# Editing a minibinder against VspR

The target is the transcriptional regulator VspR from Enterobacteriaceae, possibly a single domain of it: MPQLKHRNYFQIQLVLSNQGFDGFTVNSLIEKLLQQSDEAKLVTTDRKAIYRTLRAMVERGELSKKISSNPQKSTFHKTSKFILINSKSMEVTIQPVDTVPSVKIHSVSDKRSVNYLESQLKEYQISLLVSIGETEEYKTLFEALPDMRSELEDFYIKAREKSSTLIGQITAINNLLSHCKSAPAL

The starting binder has 64 residues: SEDDARERARRLIEEDGVTVPAIVNMFARMLEEERERGLVPGGTFSPQEERLLREFRALRARAQ

Predicted complex (target, then binder):
């Protein structure tokens, strides 16, 4: 199995999720990775793995490479395929729950309700990103530490299932916010 | 620590502009790679995870 491939890909995807980060060299990607977190520093020590990840993304059509005579100056650019995959929400349909009380007045309580839902949404988004990072770390350790396999498998599955639950919770809050507003925010 | 991880996640979302769709799609791709590579023994996905995989596959098909 390729070493640490899954951690490398996740950390790179986090950088590339920044909408303003495009047209980058390998060195500028490494600089951004070093700014993100201490865990990302492990990724930057394996430049070959970074090149392999970028090459795979080019082969999948997610990036395009503008070749330079100096390979270190070659730039990578997000394609329309990348933008579509990384900006479009997957369709999730939540069954309607029991009715909201019909006697509720919407003026002031709507503002308090929206503020509460937006605060909860932020907390779930943070929890989701943390949980996904944990899932990736357990998967990496799972492959690197076979002696701890059964313990890491349990942790991995629990973190993965927590991530799935958080996505459902985020979807529910977004649906409620769309009912409270004429144009829901992202 | 858990508090440190939460603070880093907050910064990624608020300062670096990481969006919810990007996070969800990173997760869905992670599930897809796990299925394709067989990295976890008994790699059974929950109904929620299977739904995410189906939706991600449909999204990728539209992107081609």
């Amino acid at each position: 199995m390729p070493q640490l491939k899954h951690r490398n890909y996740f950390q790179i995807q986090l950088v590339l999720s920044n909408q303003g980060f495009d047209g980058f060299t390998v060195n500028s990607l490494i600089e951004k990775l070093l700014q993100q977190s201490d865990e990302a520093k492990l990724v930057t020590t394996d430049r070959k793995a970074i090149y392999r990840t970028l090459r795979a993304m080019v082969e999948r059509g997610e990036l395009s490479k503008k070749i330079s005579s100096n390979p270190q100056k070659s730039t990578f650019h997000k394609t329309s395929k990348f933008i579509l995959i990384n900006s479009k929400s997957m369709e999730v349909t939540i069954q309607p729950v029991d009715t909201v009380p019909s006697v509720k007045i919407h003026s002031v309580s709507d503002k308090r309700s929206v503020n509460y839902l937006e605060s909860q949404l932020k907390e779930y988004q943070i929890s989701l990103l943390v949980s996904i990072g944990e899932t990736e770390e357990y998967k990496t350790l799972f492959e690197a530490l076979p002696d701890m396999r059964s313990e890491l498998e349990d942790f991995y599955i629990k973190a993965r299932e927590k991530s799935s639950t958080l996505i459902g919770q985020i979807t529910a809050i977004n649906n409620l916010l769309s009912h409270c507003k004429s144009a829901p925010a992202l | 620590s858990e508090d440190d991880a939460r603070e880093r996640a907050r910064r990624l979302i608020e300062e670096d502009g990481v969006t919810v769709p990007a996070i969800v799609n990173m997760f869905a791709r992670m599930l897809e790679e796990e299925r394709e590579r067989g990295l976890v023994p008994g790699g059974t996905f929950s109904p929620q995870e299977e739904r995410l995989l189906r939706e991600f596959r449909a999204l990728r098909a539209r992107a081609q």

The binder's first helix lies along target residues K122 to V130. Its second reaches target Y9 to L14, I85 to M90 and the helical surface around I132 and R160. A loop passes target F142, and the third helix runs from target S164 toward I85.

All structures and outcomes here come from computer modelling, not measurement. Each candidate is made from, and compared with, the best design so far, called the incumbent. Edits always name binder residues.

## A9E + N25T + P41L

A9 rests on target I126 and L129, N25 hydrogen-bonds to the target backbone at I85 and K88, and P41 meets target F142 and E153. How does replacing all three fare?

The candidate ranks far worse and is dropped. E9 keeps only target L129, which binder L12 loses. T25 bonds to target I85 and S89, and L41 reaches target Y156. A charge against a hydrophobic patch is a plausible cause, though no edit is isolated.

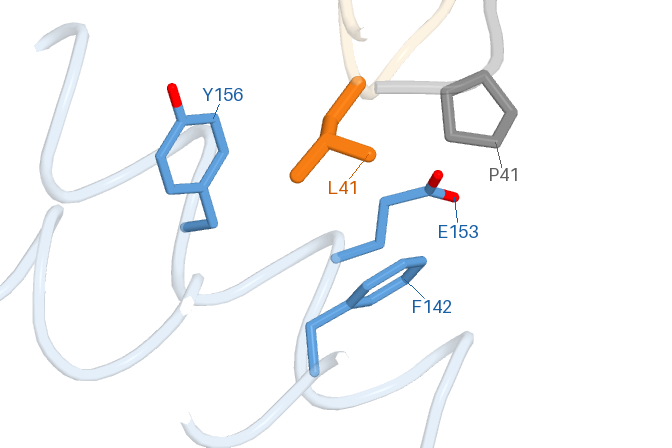
P41L near target F142, E153 and Y156, with the old binder laid onto the new pose (old side chain gray, new orange, target blue). Here and below, any dashes link polar atoms that lie close in one sampled model; only those that persist from model to model count as bonds in the text.

## R10M + F45W + R51Y

R10 touches target I126, F45 lies against target R160, and R51 has no steady partner. What do less polar or bulkier replacements do?

The modelled interface deteriorates, so the incumbent stays. M10 and W45 keep those partners and Y51 bonds to the backbone of target T93, but hydrogen bonds to target S127 and R160 disappear elsewhere. Those losses may outweigh the gain.

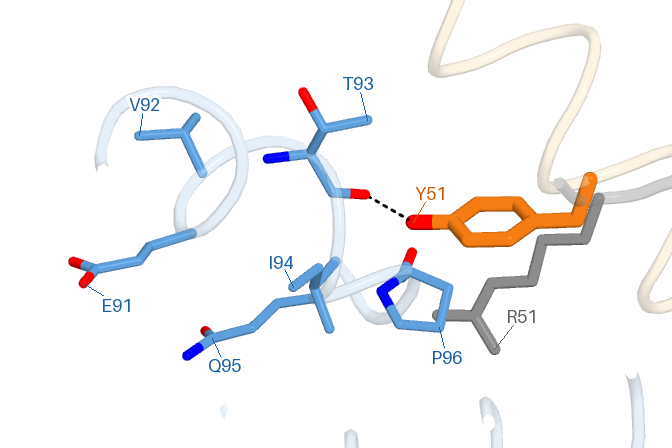
R51Y beside target E91 to P96.

## A28I + V40K + L52F

What follows from enlarging A28, which grazes target M90, V40, which rests on target Y156, and L52, which meets target I167?

The ranking hardly moves, and the edits are not kept. F52 adds target T93 and S164, K40 shifts to target F142, and I28 finds no steady partner. The added packing may be offset by hydrogen bonds lost elsewhere.

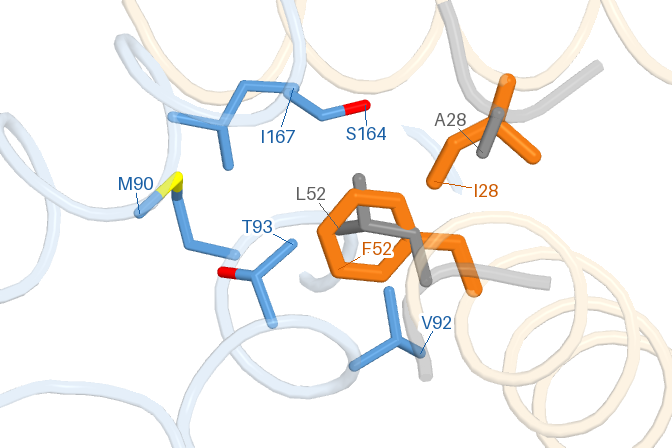
L52F and A28I with target M90, T93, S164 and I167.

## L12M + N25Q + L31V

L12 sits on target L14 and L129, N25 bonds to the target backbone, and L31 leans on target R160. Do such conservative swaps matter?

They are predicted to be damaging and are discarded. M12 keeps its partners, but Q25 trades the backbone bonds for a bond to target N86, and V31 loses steady contact. Side-chain length probably matters at 25, 31 or both.

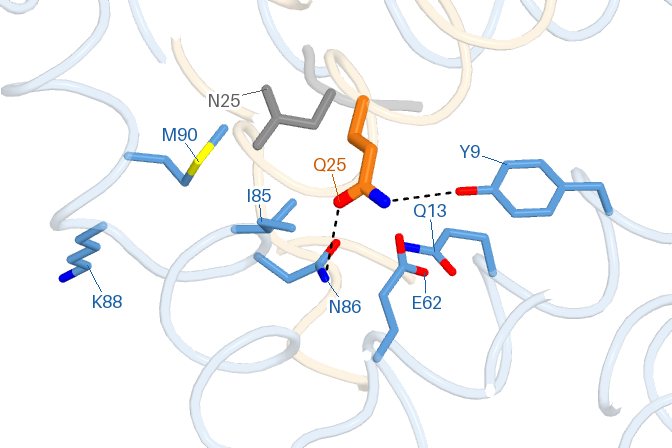
N25Q among target I85, N86, K88 and M90.

## G17Q + R29F + P41Y

G17 brushes target S17, and P41 contacts target F142 and E153. R29 bonds to target Y9 and pairs with target E62, close to the target's positive R60. What happens when an amide and two aromatic rings come in?

The candidate ranks level with the incumbent, which stays. Y41 spreads across target L4, H6, K139, F142 and Y156, while Q17 remains peripheral. F29 lies on target Y9 and R60, perhaps balancing lost polar bonds with relief from charge repulsion.

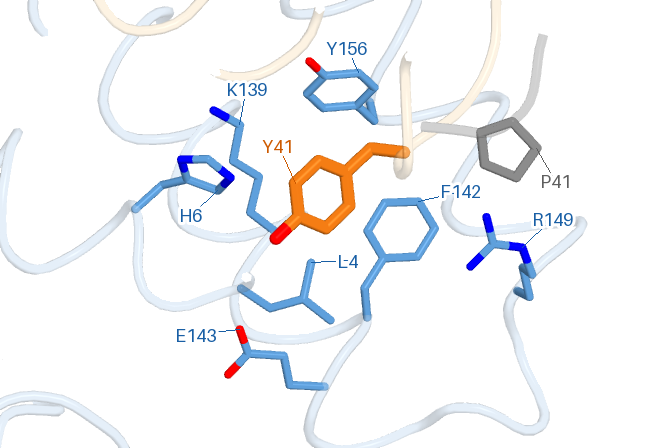
P41Y with target L4, H6, K139, F142 and Y156, the old binder laid onto the new pose.

## R6Q + A9D + Q64Y

R6 forms a salt bridge with target E123, touches target I126 and bonds to target S127. A9 faces target I126 and L129, and Q64 skims target K81. How does this trio respond to editing?

A much weaker binder is expected, and the incumbent stands. Q6 loses the polar links, D9 presses on target L129, and Y64 has no steady contact. As with A9E, binder L12 loses target L129, again suggesting that an acid suits this patch poorly, although losing R6 may contribute.

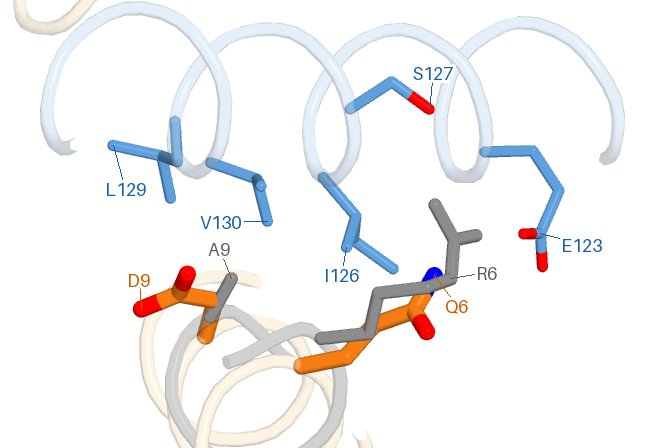
R6Q and A9D against target E123, I126, S127 and L129.

## E33L + E55S + F56Y

E33 lightly touches target H6 and Y9, E55 rests on target M90, and F56 grazes target I85 and M90. What comes of removing two acids and adding a hydroxyl to the ring?

The edits are predicted to be tolerated, but are not adopted. L33 meets target H6, Y56 meets target M90, and S55 bonds to the backbone of target E91. Binder R29 loses its polar links, possibly cancelling these gains.

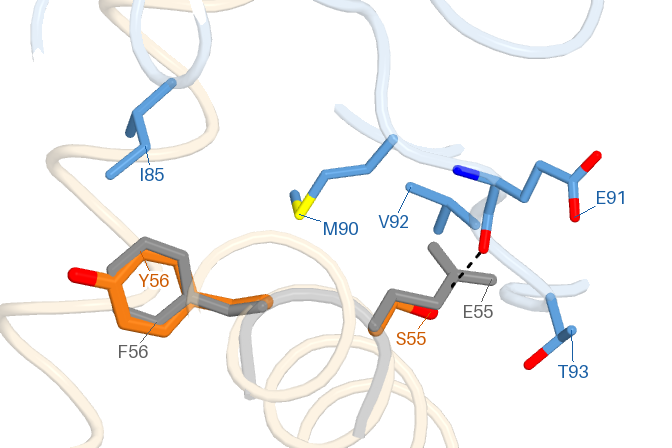
E55S and F56Y near target I85, M90 and E91.

## M26Q + R51I + A63I

M26 nestles among target F10, Q13 and L14, R51 lacks a steady contact, and A63 touches target L84 and I85. How do an amide and two isoleucines compare?

They rank about the same, leaving the incumbent in place. Q26 hydrogen-bonds to target Y9, Q13 and N86, which may compensate for lost hydrophobic packing. I51 reaches target I94, and I63 adds target K81.

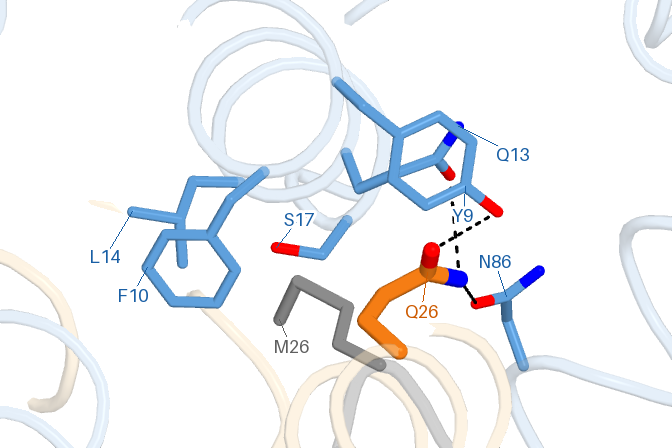
M26Q among target Y9, F10, Q13, L14 and N86.

## V20L + V40F + R51Q

V20 contacts target Q125, V40 contacts target Y156, and R51 has no regular partner. What if both valines grow and the arginine becomes neutral?

The modelled interface improves, and this candidate becomes the incumbent. L20 extends to target I170, F40 covers target F142, E153 and Y156, and Q51 meets target T93. Fuller packing is a likely reason, but no single edit can take the credit.

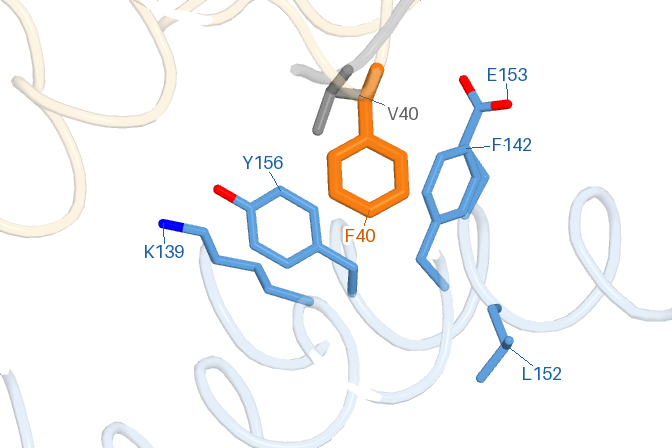
V40F beside target F142, E153 and Y156.

## I13L + R29N + R37M

I13 lies on target Q125, I126 and L129, R29 engages target Y9 and E62, and R37 now bonds to target H6. Does replacing them shift the prediction?

Not appreciably, so the incumbent is retained. L13 keeps the same partners, N29 still bonds to target Y9, and M37 moves to target L4. The salt bridge to target E62 appears dispensable.

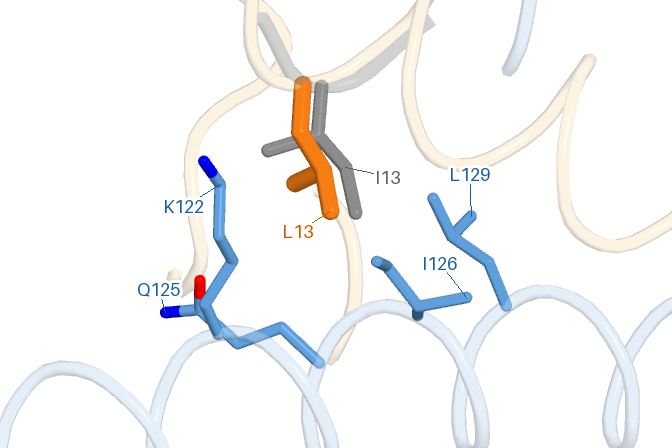
I13L against target K122, Q125, I126 and L129.

## V18I + V24I + E55Q

V18 touches target S17, V24 touches target M90, and E55 now hydrogen-bonds to target T93. What do two extra methyl groups and an amide change?

The modelled interface holds steady, and nothing is carried forward. I18 stays on target S17, I24 adds target I167, and Q55 turns to target M90 and the backbone of target E91. This target loop seems to accept alternative polar contacts.

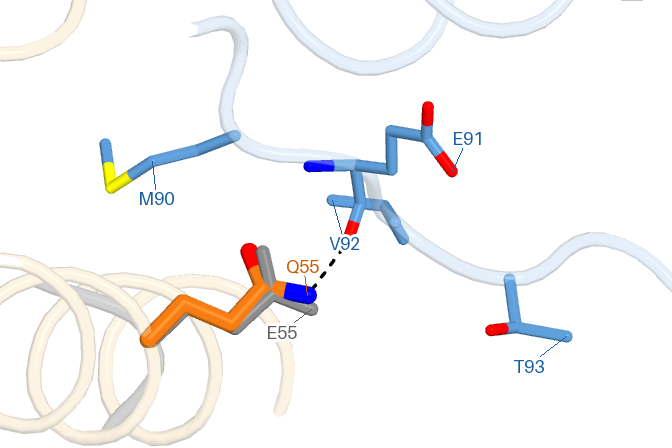
E55Q alongside target M90 to T93.

## P21E + E49Q + E55Q

P21 sits against target S87 and K88, E49 pairs with target R160 and bonds to target S164, and E55 bonds to target T93. What is the effect of relocating negative charge?

Binding is expected to be similar, and the incumbent remains. E21 keeps target S87, while Q55 makes only glancing contact. Q49 gives up the salt bridge but bonds to target E161 and S164, perhaps an even exchange.

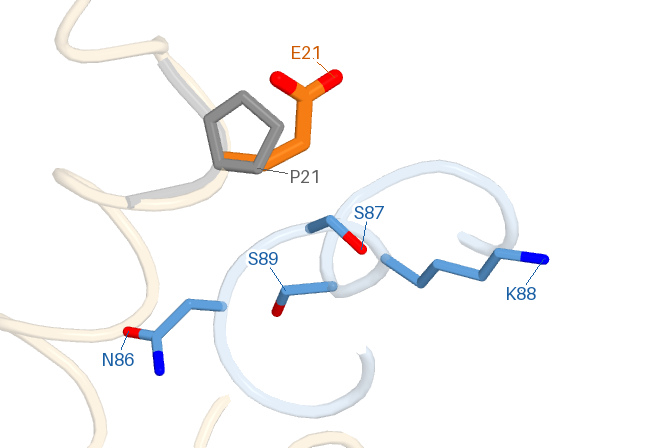
P21E next to target N86 to S89.

## I23V + M26R + L31I

I23 rests on target L128 and L129, M26 on target F10, Q13 and L14, and L31 on target R160. How does the middle helix take these edits?

The modelled interface deteriorates sharply, and the candidate is rejected. V23 keeps its partners, but R26 holds only target Q13, and I31 scarcely reaches target R160. Since glutamine at 26 is tolerated, arginine's charge or bulk may be the trouble, along with looser packing at 31.

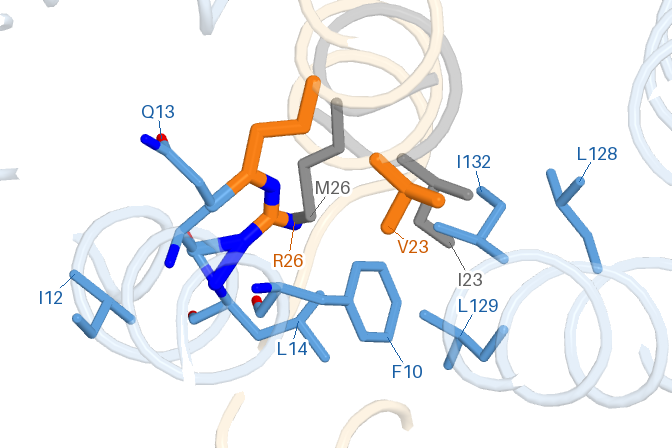
M26R and I23V with target F10, Q13, L14, L128 and L129.

## F40V + E55I + R60E

F40 covers target F142, E153 and Y156, E55 bonds to target T93, and binder R60 touches target I85. What happens when valine returns to 40 alongside the other two edits?

The set is predicted to be tolerated, without displacing the incumbent. V40 and I55 have no steady contacts, and E60 approaches the like charge of target E62. The contacts do not explain this result, which cautions against crediting F40 alone for the earlier gain.

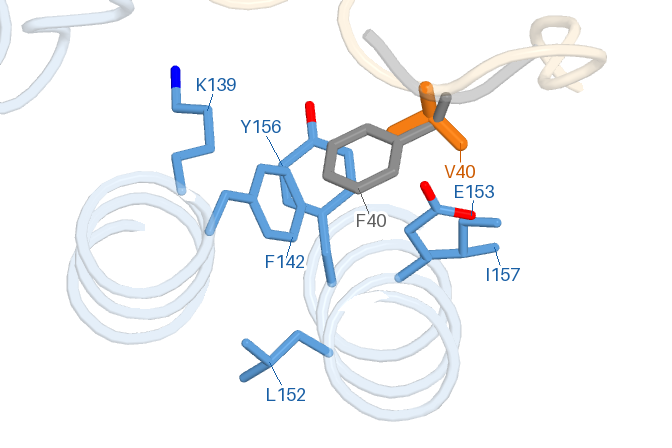
F40V near target F142, L152, E153 and Y156.

## M30S + T44P + Q48L

M30 lies against target T135 and E136, T44 makes a backbone hydrogen bond with target R160, and Q48 now touches target Q95. How do serine, proline and leucine fare?

Together they are predicted to be advantageous, and all enter the incumbent. S30 hydrogen-bonds to target E136 and K139, P44 keeps the backbone bond, and L48 meets target S164. A small hydroxyl may suit the charged neighbours, and proline may steady the loop, but their contributions cannot be separated.

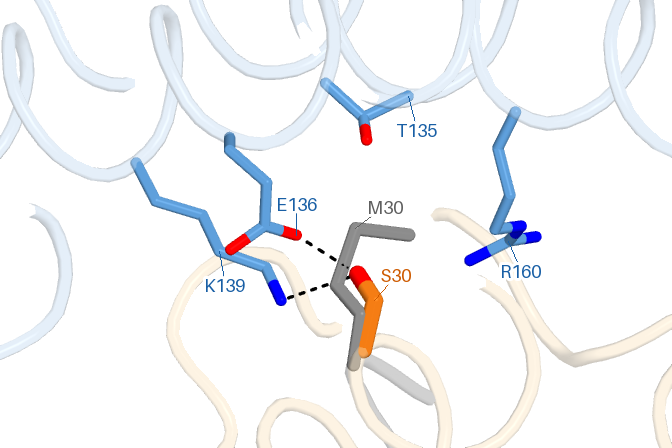
M30S with target T135, E136, K139 and R160.

## R6N + F27V + L52A

R6 engages target E123, I126 and S127. F27 sits among target I132, R160, S163 and I167, and L52 now rests on target V92 and T93. What does shortening all three do?

The candidate ranks worse and is set aside. N6 and A52 barely reach the target, while V27 gains target L128 but loses target R160 and S163. Lost polar links and thinner packing could both contribute.

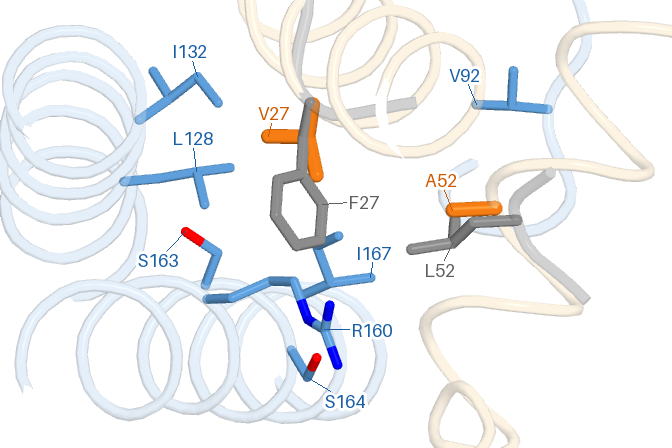
F27V and L52A amid target V92, L128, I132, R160 and I167.

## G17Q + V18L + A63Q

G17 skims target S17 and Q19, V18 contacts target S17, and A63 meets target K81 and L84. Do larger residues make a difference here?

Predicted binding is essentially unchanged, and so the incumbent holds. L18 switches to target L129 as binder I13 loses it, possibly a neutral trade. Neither glutamine finds a steady partner.

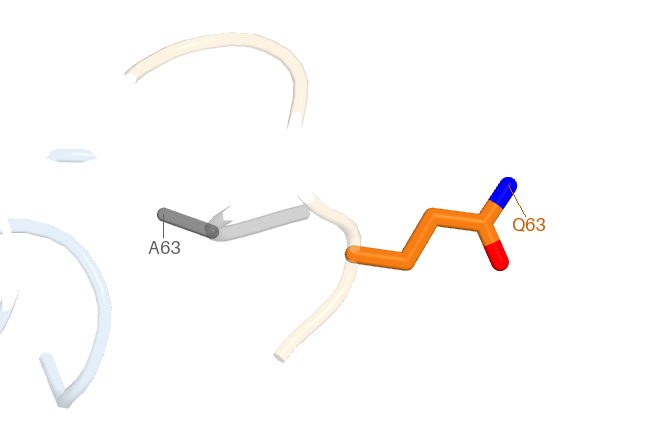
A63Q, with the old binder laid onto the new pose and no target residue close enough to draw.

## N25I + A28W + L39M

N25 bonds to the backbone of target I85, and A28 grazes target M90. L39 touches target K139 and F142 and makes a backbone bond with target R149. How do these nonpolar replacements rank?

They rank far worse and are not kept. I25 touches target I85, N86 and S89 without the hydrogen bond, W28 meets target S89 and V92, and M39 leaves its partners for target H6. The missing bonds, or crowding by tryptophan, may be responsible.

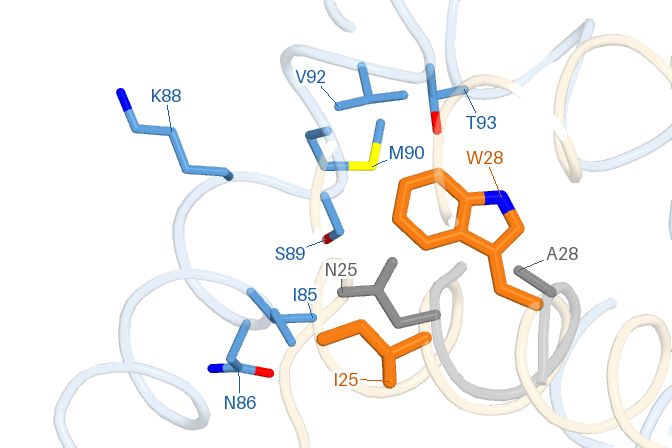
N25I and A28W beside target I85, N86, S89 and V92.

## The resulting design

The best design overall carries V20L + V40F + R51Q and M30S + T44P + Q48L: SEDDARERARRLIEEDGVTLPAIVNMFARSLEEERERGLFPGGPFSPLEEQLLREFRALRARAQ

It ranks better than the start, and its interface is predicted with confidence.

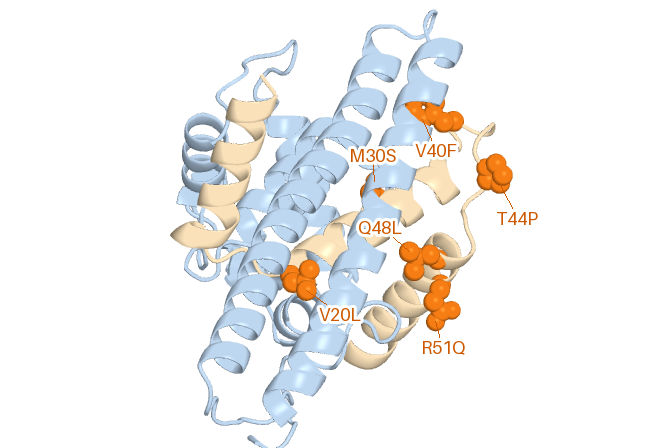
The final complex, with the target pale blue, the binder pale orange and side chains that differ from the start as orange spheres.

## What VspR wants from a binder

Because edits come in groups, preferences at single positions are inferences. On the first helix, the predictions favor arginine at 6, reaching target E123 and S127, and a small nonpolar residue at 9, which joins binder L12 and I13 around target L129.

In the middle helix, they favor asparagine at 25 for the target backbone at I85, and phenylalanine at 27 and leucine at 31 against target R160. Position 26 accepts methionine or glutamine. The better-ranking combinations bring leucine at 20 and 48, serine at 30 beside target E136 and K139, an aromatic ring at 40 near target F142 and Y156, proline at 44 and glutamine at 51. Positions 17, 18, 29, 55 and 63 appear permissive.

The predictions disfavor candidates that put an acid at 9 or arginine at 26, shorten R6 or F27, put a beta-branched residue at 31, or replace N25. Extra contacts alone do not reliably improve predicted binding.